A phenylalanine on one strand of the target, beside a helix rich in charged side chains, is the landmark of this site. The target is a winged helix-turn-helix domain-containing protein from Halobacteria, and the binder is a nanobody.

Target sequence: MCTGAHRSPTADQPPSIDGSPPSVKLVYKTLEYEGPLTQKQLVEQTNLARPTVSNALSELERDGLVSERFYVQDARQRLYVLETDG

Starting nanobody: EVQLVESGGGLVQPGGSLRLSCAASGFTSSIVWMGWFRQAPGQEREFVALIGSKVGSTDYSDSAKGRFTISRDNAKNTVYLQMNSLKPEDTGVYFCAAKTIMLTPSGYISDYYWGQGTQVTVSS

Computed backbone of the complex, before any changes:
Amino acid sequence: MCTGAHRSPTADQPPSIDGSPPSVKLVYKTLEYEGPLTQKQLVEQTNLARPTVSNALSELERDGLVSERFYVQDARQRLYVLETDG
Amino acid sequence: EVQLVESGGGLVQPGGSLRLSCAASGFTSSIVWMGWFRQAPGQEREFVALIGSKVGSTDYSDSAKGRFTISRDNAKNTVYLQMNSLKPEDTGVYFCAAKTIMLTPSGYISDYYWGQGTQVTVSS
Repeated sequence: MCTGAHRSPTADQPPSIDGSPPSVKLVYKTLEYEGPLTQKQLVEQTNLARPTVSNALSELERDGLVSERFYVQDARQRLYVLETDG
Repeated sequence: EVQLVESGGGLVQPGGSLRLSCAASGFTSSIVWMGWFRQAPGQEREFVALIGSKVGSTDYSDSAKGRFTISRDNAKNTVYLQMNSLKPEDTGVYFCAAKTIMLTPSGYISDYYWGQGTQVTVSS
């Protein structure tokens, strides 16, 4: 994708959380304020159930708003970060 | 059938370059990222780089930053790892990996896939 010069008939719409469930918005906003967090940290900070956080992260990741990153020494732990290349 | 096929490994002198390729086929679920991991003899598999499928954001391990570049050819569903300034410590088997996420009536399902690996050897 290039800047606004390409394309055009349909401009790319940036991904957004408008219309997302409240749990998805809360997870997104928590990452926005706190920076990169693990799923365990998101559960702790949002006070949402773990399956609810997992589902919210999956929705955000599928939509390209969040991505996972790996710890250098332990690939089993994953950090979730907001996508910034928008 | 889902497959990740790596190519481009080989023997190279220190300071040299290699370009790895990973072709993905048979995926029916949406791929959210593809990337590279490596494993040296006697060590655990470690992260090297990944690229997101929608936004194309990249992430690199500390050892890869500044020397390796991951890129994606969406038309070929192929991911590349350009490795420059190679060092003997980069020697190992490089594995392509992919994550998929699918929405079902019961919620989201994630799966991880791995290729069989390609050998990279950096030696005089």

All structures and outcomes here are computed predictions, not laboratory measurements. Numbering is sequential along each chain and follows no antibody scheme.

That phenylalanine, target F70, lies against binder W33, F37, F47 and L50. All substitutions are in the binder, and each variant is compared with the template, the best design so far.

## Variant 1

What happens to binding in the K99H+I101N variant?

Prediction: It likely drops sharply. In the template's CDR3, K99 forms salt bridges with target E61 and E68, and I101 rests against target S58 and E61. The variant has no reliable pose, perhaps because it gives up both a positive charge and a hydrophobic contact.

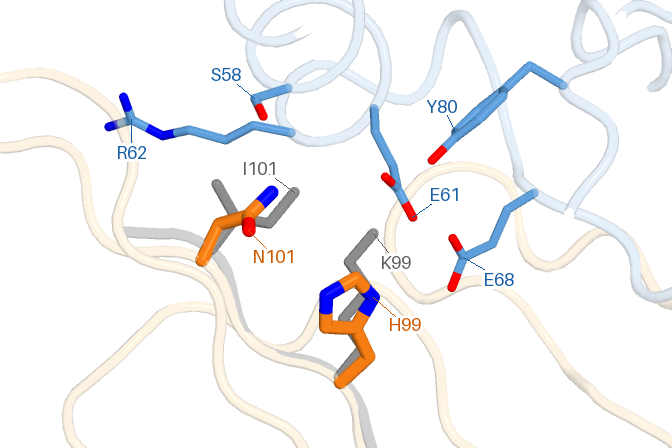
K99H+I101N laid onto the template's pose, with old side chains gray, new ones orange, and target residues including S58, E61 and E68 blue. Dashes in these pictures mark polar contacts in a single prediction; the text goes by what most predictions agree on, which may be fewer bonds.

## Variant 2

Is binding tighter, looser or the same with S57R+P105S?

Prediction: About the same. In CDR2, R57 trades serine's hydrogen bond to target E83 for one to target S67. It adds packing, possibly offset by repulsion from target R69. CDR3 position 105 makes no steady contact either way.

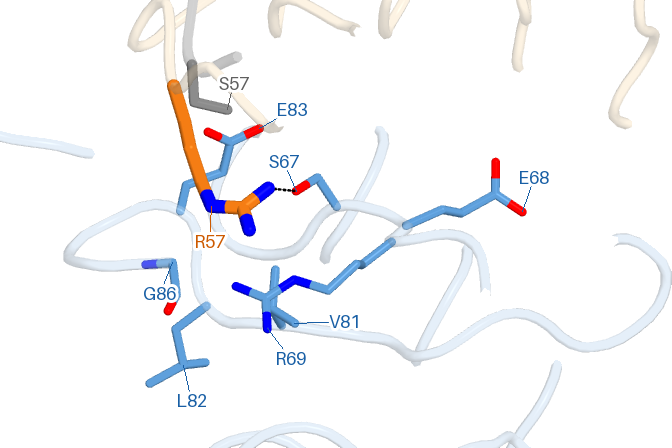
S57R beside target S67, R69 and E83.

## Variant 3

Which label fits D59E: beneficial, detrimental or neutral?

Prediction: Detrimental. CDR2 residue D59 lies against target R69. Glutamate keeps the charge and adds one carbon, yet the complex becomes uncertain. The contacts do not explain why.

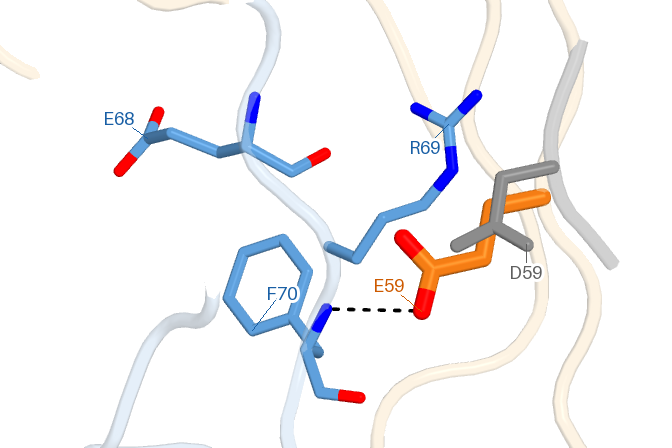
D59E near target E68, R69 and F70.

## Variant 4

What does G52N+D59E do to affinity for the target?

Prediction: It is expected to rise, and this variant becomes the template. Where glycine makes no steady contact, N52 in CDR2 hydrogen-bonds to target S67 and E83. Binder E59 stays against target R69, while binder K54 loses a hydrogen bond to the backbone of target R62. Since D59E alone fares worse, the gain points to G52N.

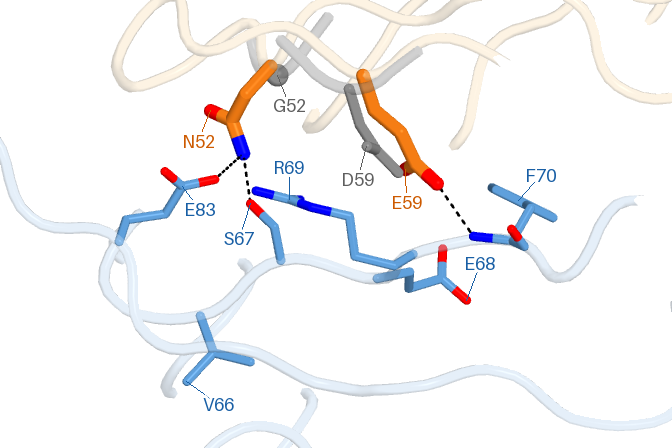
G52N+D59E with target S67, R69 and E83.

## Variant 5

What happens to binding with V32H+Y108H?

Prediction: It likely falls steeply. V32 in CDR1 touches target E61, and Y108 in CDR3 spans target helix residues N55, S58, E59 and R62. No dependable pose remains. The polar histidines may fit this helix poorly, though either could be responsible.

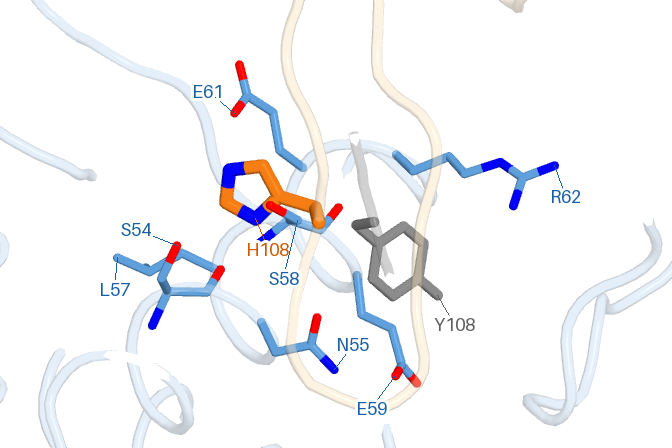
Y108H on the template's pose, with target N55, S58, E59 and R62.

## Variant 6

What is the verdict on V32E+Y112F: tighter, looser or the same?

Prediction: Much looser, with no settled pose. V32E would put an acid beside target E61, and Y112F removes the CDR3 hydroxyl that probably makes the hydrogen bonds to target E68 and R78. Their effects cannot be separated here.

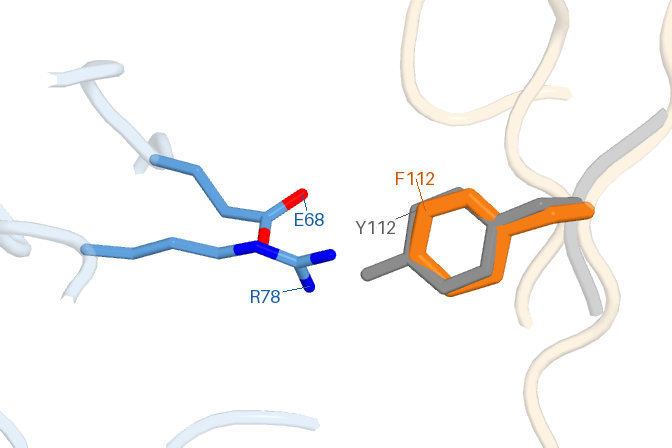
Y112F on the template's pose, with target E68 and R78.

## Variant 7

Is V55N+E59Q beneficial, detrimental or neutral?

Prediction: Neutral. In CDR2, N55 replaces valine's packing against target G64 and E83 with a hydrogen bond to the latter. Binder Q59 still touches target R69 and bonds to the backbone of target E68, but binder N52 loses its bond to target S67. The changes appear to cancel.

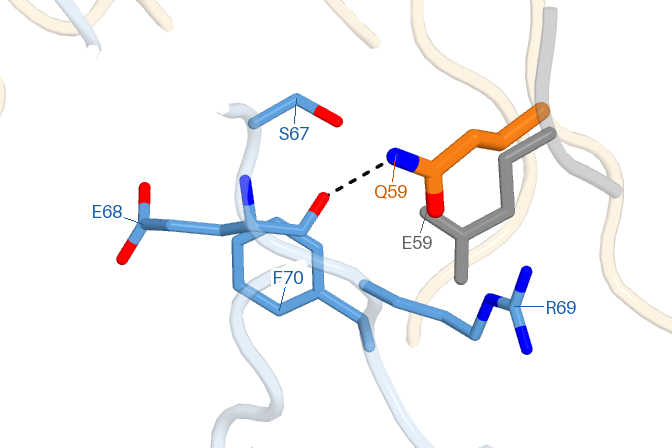
E59Q near target S67, E68 and R69.

## Variant 8

What does Y112E do to affinity?

Prediction: It raises the modelled affinity, giving a new template. Tyrosine's hydrogen bonds to target E68 and R78 give way to a salt bridge with that arginine. The attraction seems to outweigh having the like charge of target E68 nearby.

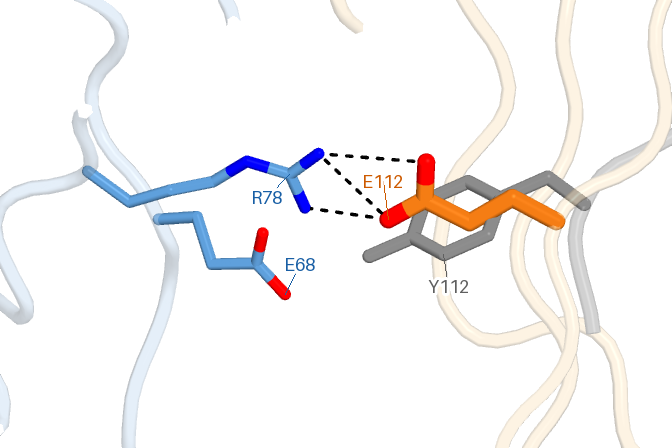
Y112E with target E68 and R78.

## Variant 9

What happens to binding in the K54R+K99Y variant?

Prediction: It likely goes far down, and the pose is uncertain. Tyrosine cannot reproduce the salt bridges from binder K99 to target E61 and E68, a plausible cause. K54R may also disturb CDR2 packing against target R62 and G64.

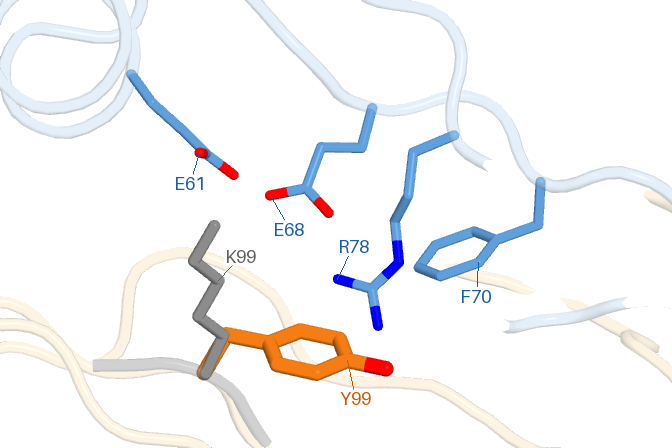
K99Y on the template's pose, with target E61, E68 and R78.

## Variant 10

Does V32R make binding tighter, looser or the same?

Prediction: Much looser. Valine sits against target E61, which arginine could in principle pair with, yet no convincing complex forms. The space probably suits a compact side chain better than a long, charged one.

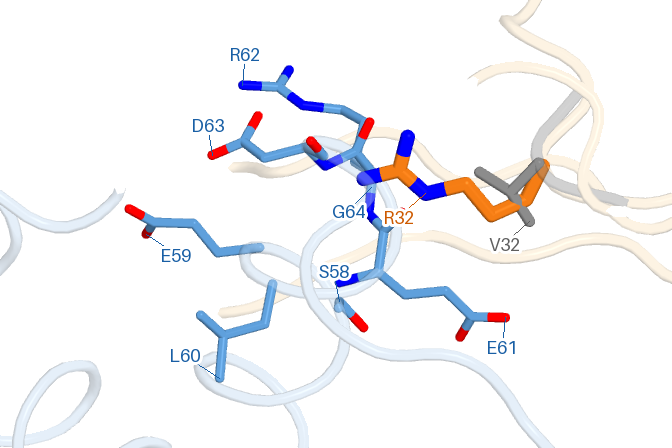
V32R on the template's pose, near target E61 and R62.

## Variant 11

Which label suits V55H+K99R: beneficial, detrimental or neutral?

Prediction: Strongly detrimental, leaving no reliable pose. Arginine keeps lysine's charge, but its broader tip may not fit between target E61 and E68. Histidine also replaces a valine touching target E83, so the cause remains open.

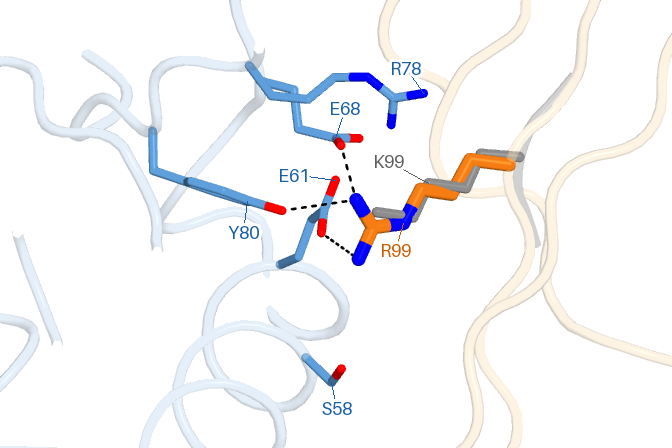
K99R with target E61, E68 and R78.

## Variant 12

What does L50E+E59D do to affinity for the target?

Prediction: Computed affinity rises, and both substitutions enter the template. In CDR2, E50 keeps leucine's contact with target F70 and adds a salt bridge to target R69. Binder E59 bridges to that arginine in the outgoing template, whereas D59 simply rests against it. Position 50 may place the charge better, though neither substitution is tested alone here.

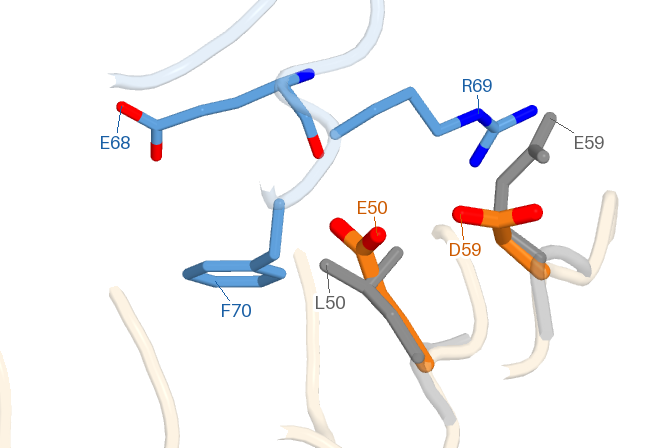
L50E+E59D beside target R69 and F70.

## Variant 13

What happens to binding with K54E?

Prediction: It likely declines greatly, with no clear pose. Lysine lies against target R62 and G64 without a salt bridge. Glutamate may be repelled by nearby acids such as target E61 and D63.

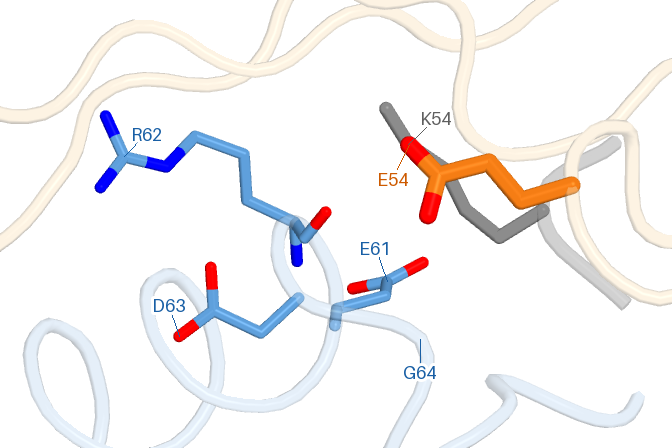
K54E on the template's pose, with target R62, D63 and G64.

## Variant 14

What is the verdict on D59E+K99G: tighter, looser or the same?

Prediction: Far looser, and the binder cannot be placed reliably. Glycine removes the side chain that bridges target E61 and E68. D59E, beside target R69, is unfavorable alone in variant 3 and may contribute.

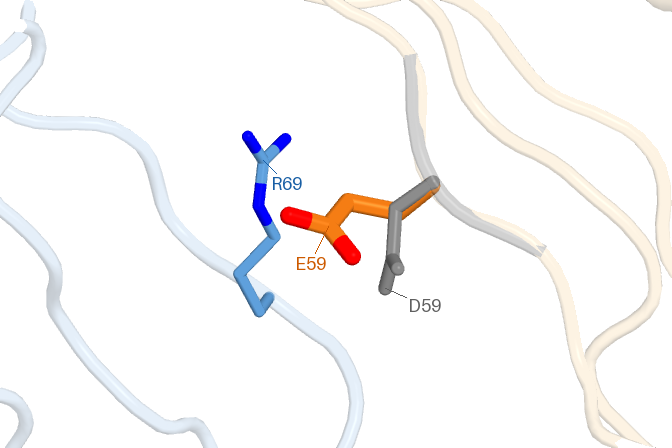
D59E on the template's pose, beside target R69.

## Variant 15

Is I101M+L103P beneficial, detrimental or neutral?

Prediction: Strongly detrimental. In CDR3, M101 keeps isoleucine's contacts with target S58 and E61 but loses target R62. Leucine at 103 only grazes that arginine, and proline makes no steady contact. These small losses hardly explain so large a drop, but proline may also strain the loop.

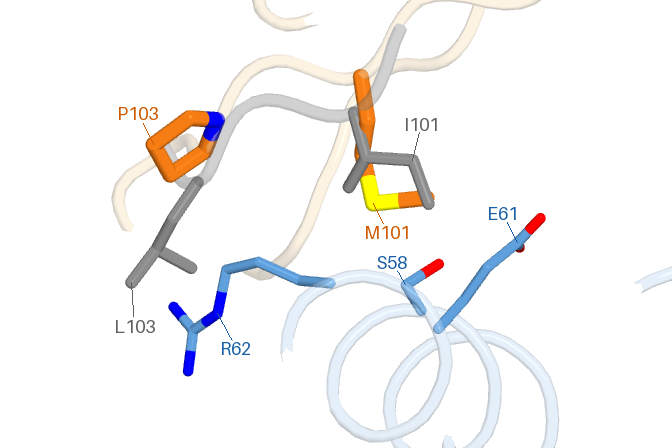
I101M+L103P with target S58, E61 and R62.

## Variant 16

What does D59Y do to affinity?

Prediction: It likely leaves it about the same, so the template keeps D59. Tyrosine lies against target R69 as aspartate does. Charge may be dispensable here when binder E50 already pairs with that arginine.

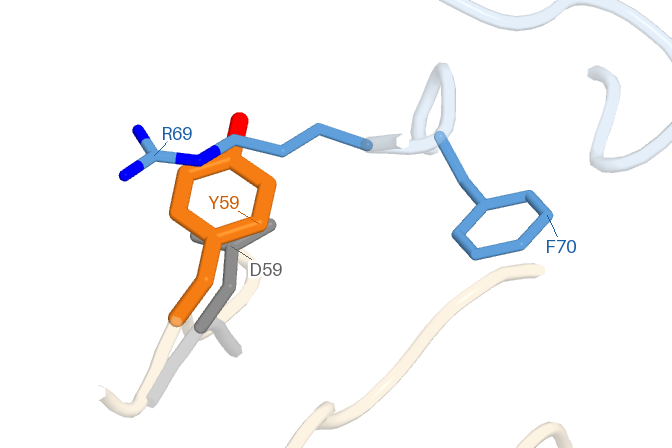
D59Y near target R69 and F70.

## Variant 17

What happens to binding in the V32E+D59W variant?

Prediction: It likely drops sharply, with no dependable pose. V32E again brings an acid toward target E61, a plausible source of repulsion. Tryptophan could also crowd target R69, although tyrosine is tolerated there.

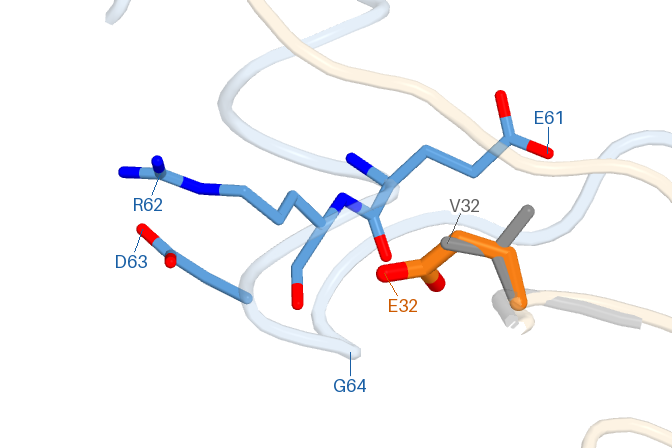
V32E on the template's pose, near target E61 and D63.

## What the target wants

The best design is variant 12, which carries L50E+G52N+Y112E relative to the start and is predicted to bind far better, with a confidently modelled interface.

Final nanobody: EVQLVESGGGLVQPGGSLRLSCAASGFTSSIVWMGWFRQAPGQEREFVAEINSKVGSTDYSDSAKGRFTISRDNAKNTVYLQMNSLKPEDTGVYFCAAKTIMLTPSGYISDEYWGQGTQVTVSS

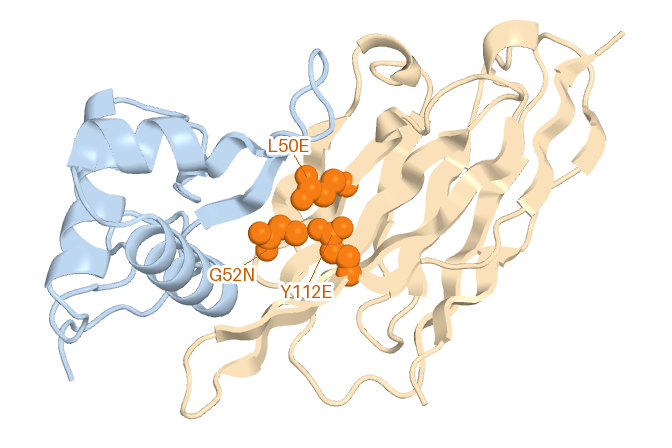
The final complex, with the target pale blue, the binder pale orange and side chains that differ from the start as orange spheres.

Along the target's strands, the predictions favor acids at binder positions 50 and 112, pairing with target R69 and R78, and an asparagine at 52 that hydrogen-bonds to target S67. Binder aromatics W33, F37 and F47 surround target F70, though no variant tests them.

Around the helix, the favored binder keeps compact V32, hydrophobic I101, aromatic Y108 and lysines at 54 and 99, the latter bridging target E61 and E68. The evidence for positions 99, 101 and 108 comes only from paired substitutions.

Binder positions 55, 57 and 59 allow some variety. The predictions argue against larger or charged residues at 32, an acid at 54, replacing K99, and the I101M+L103P pair.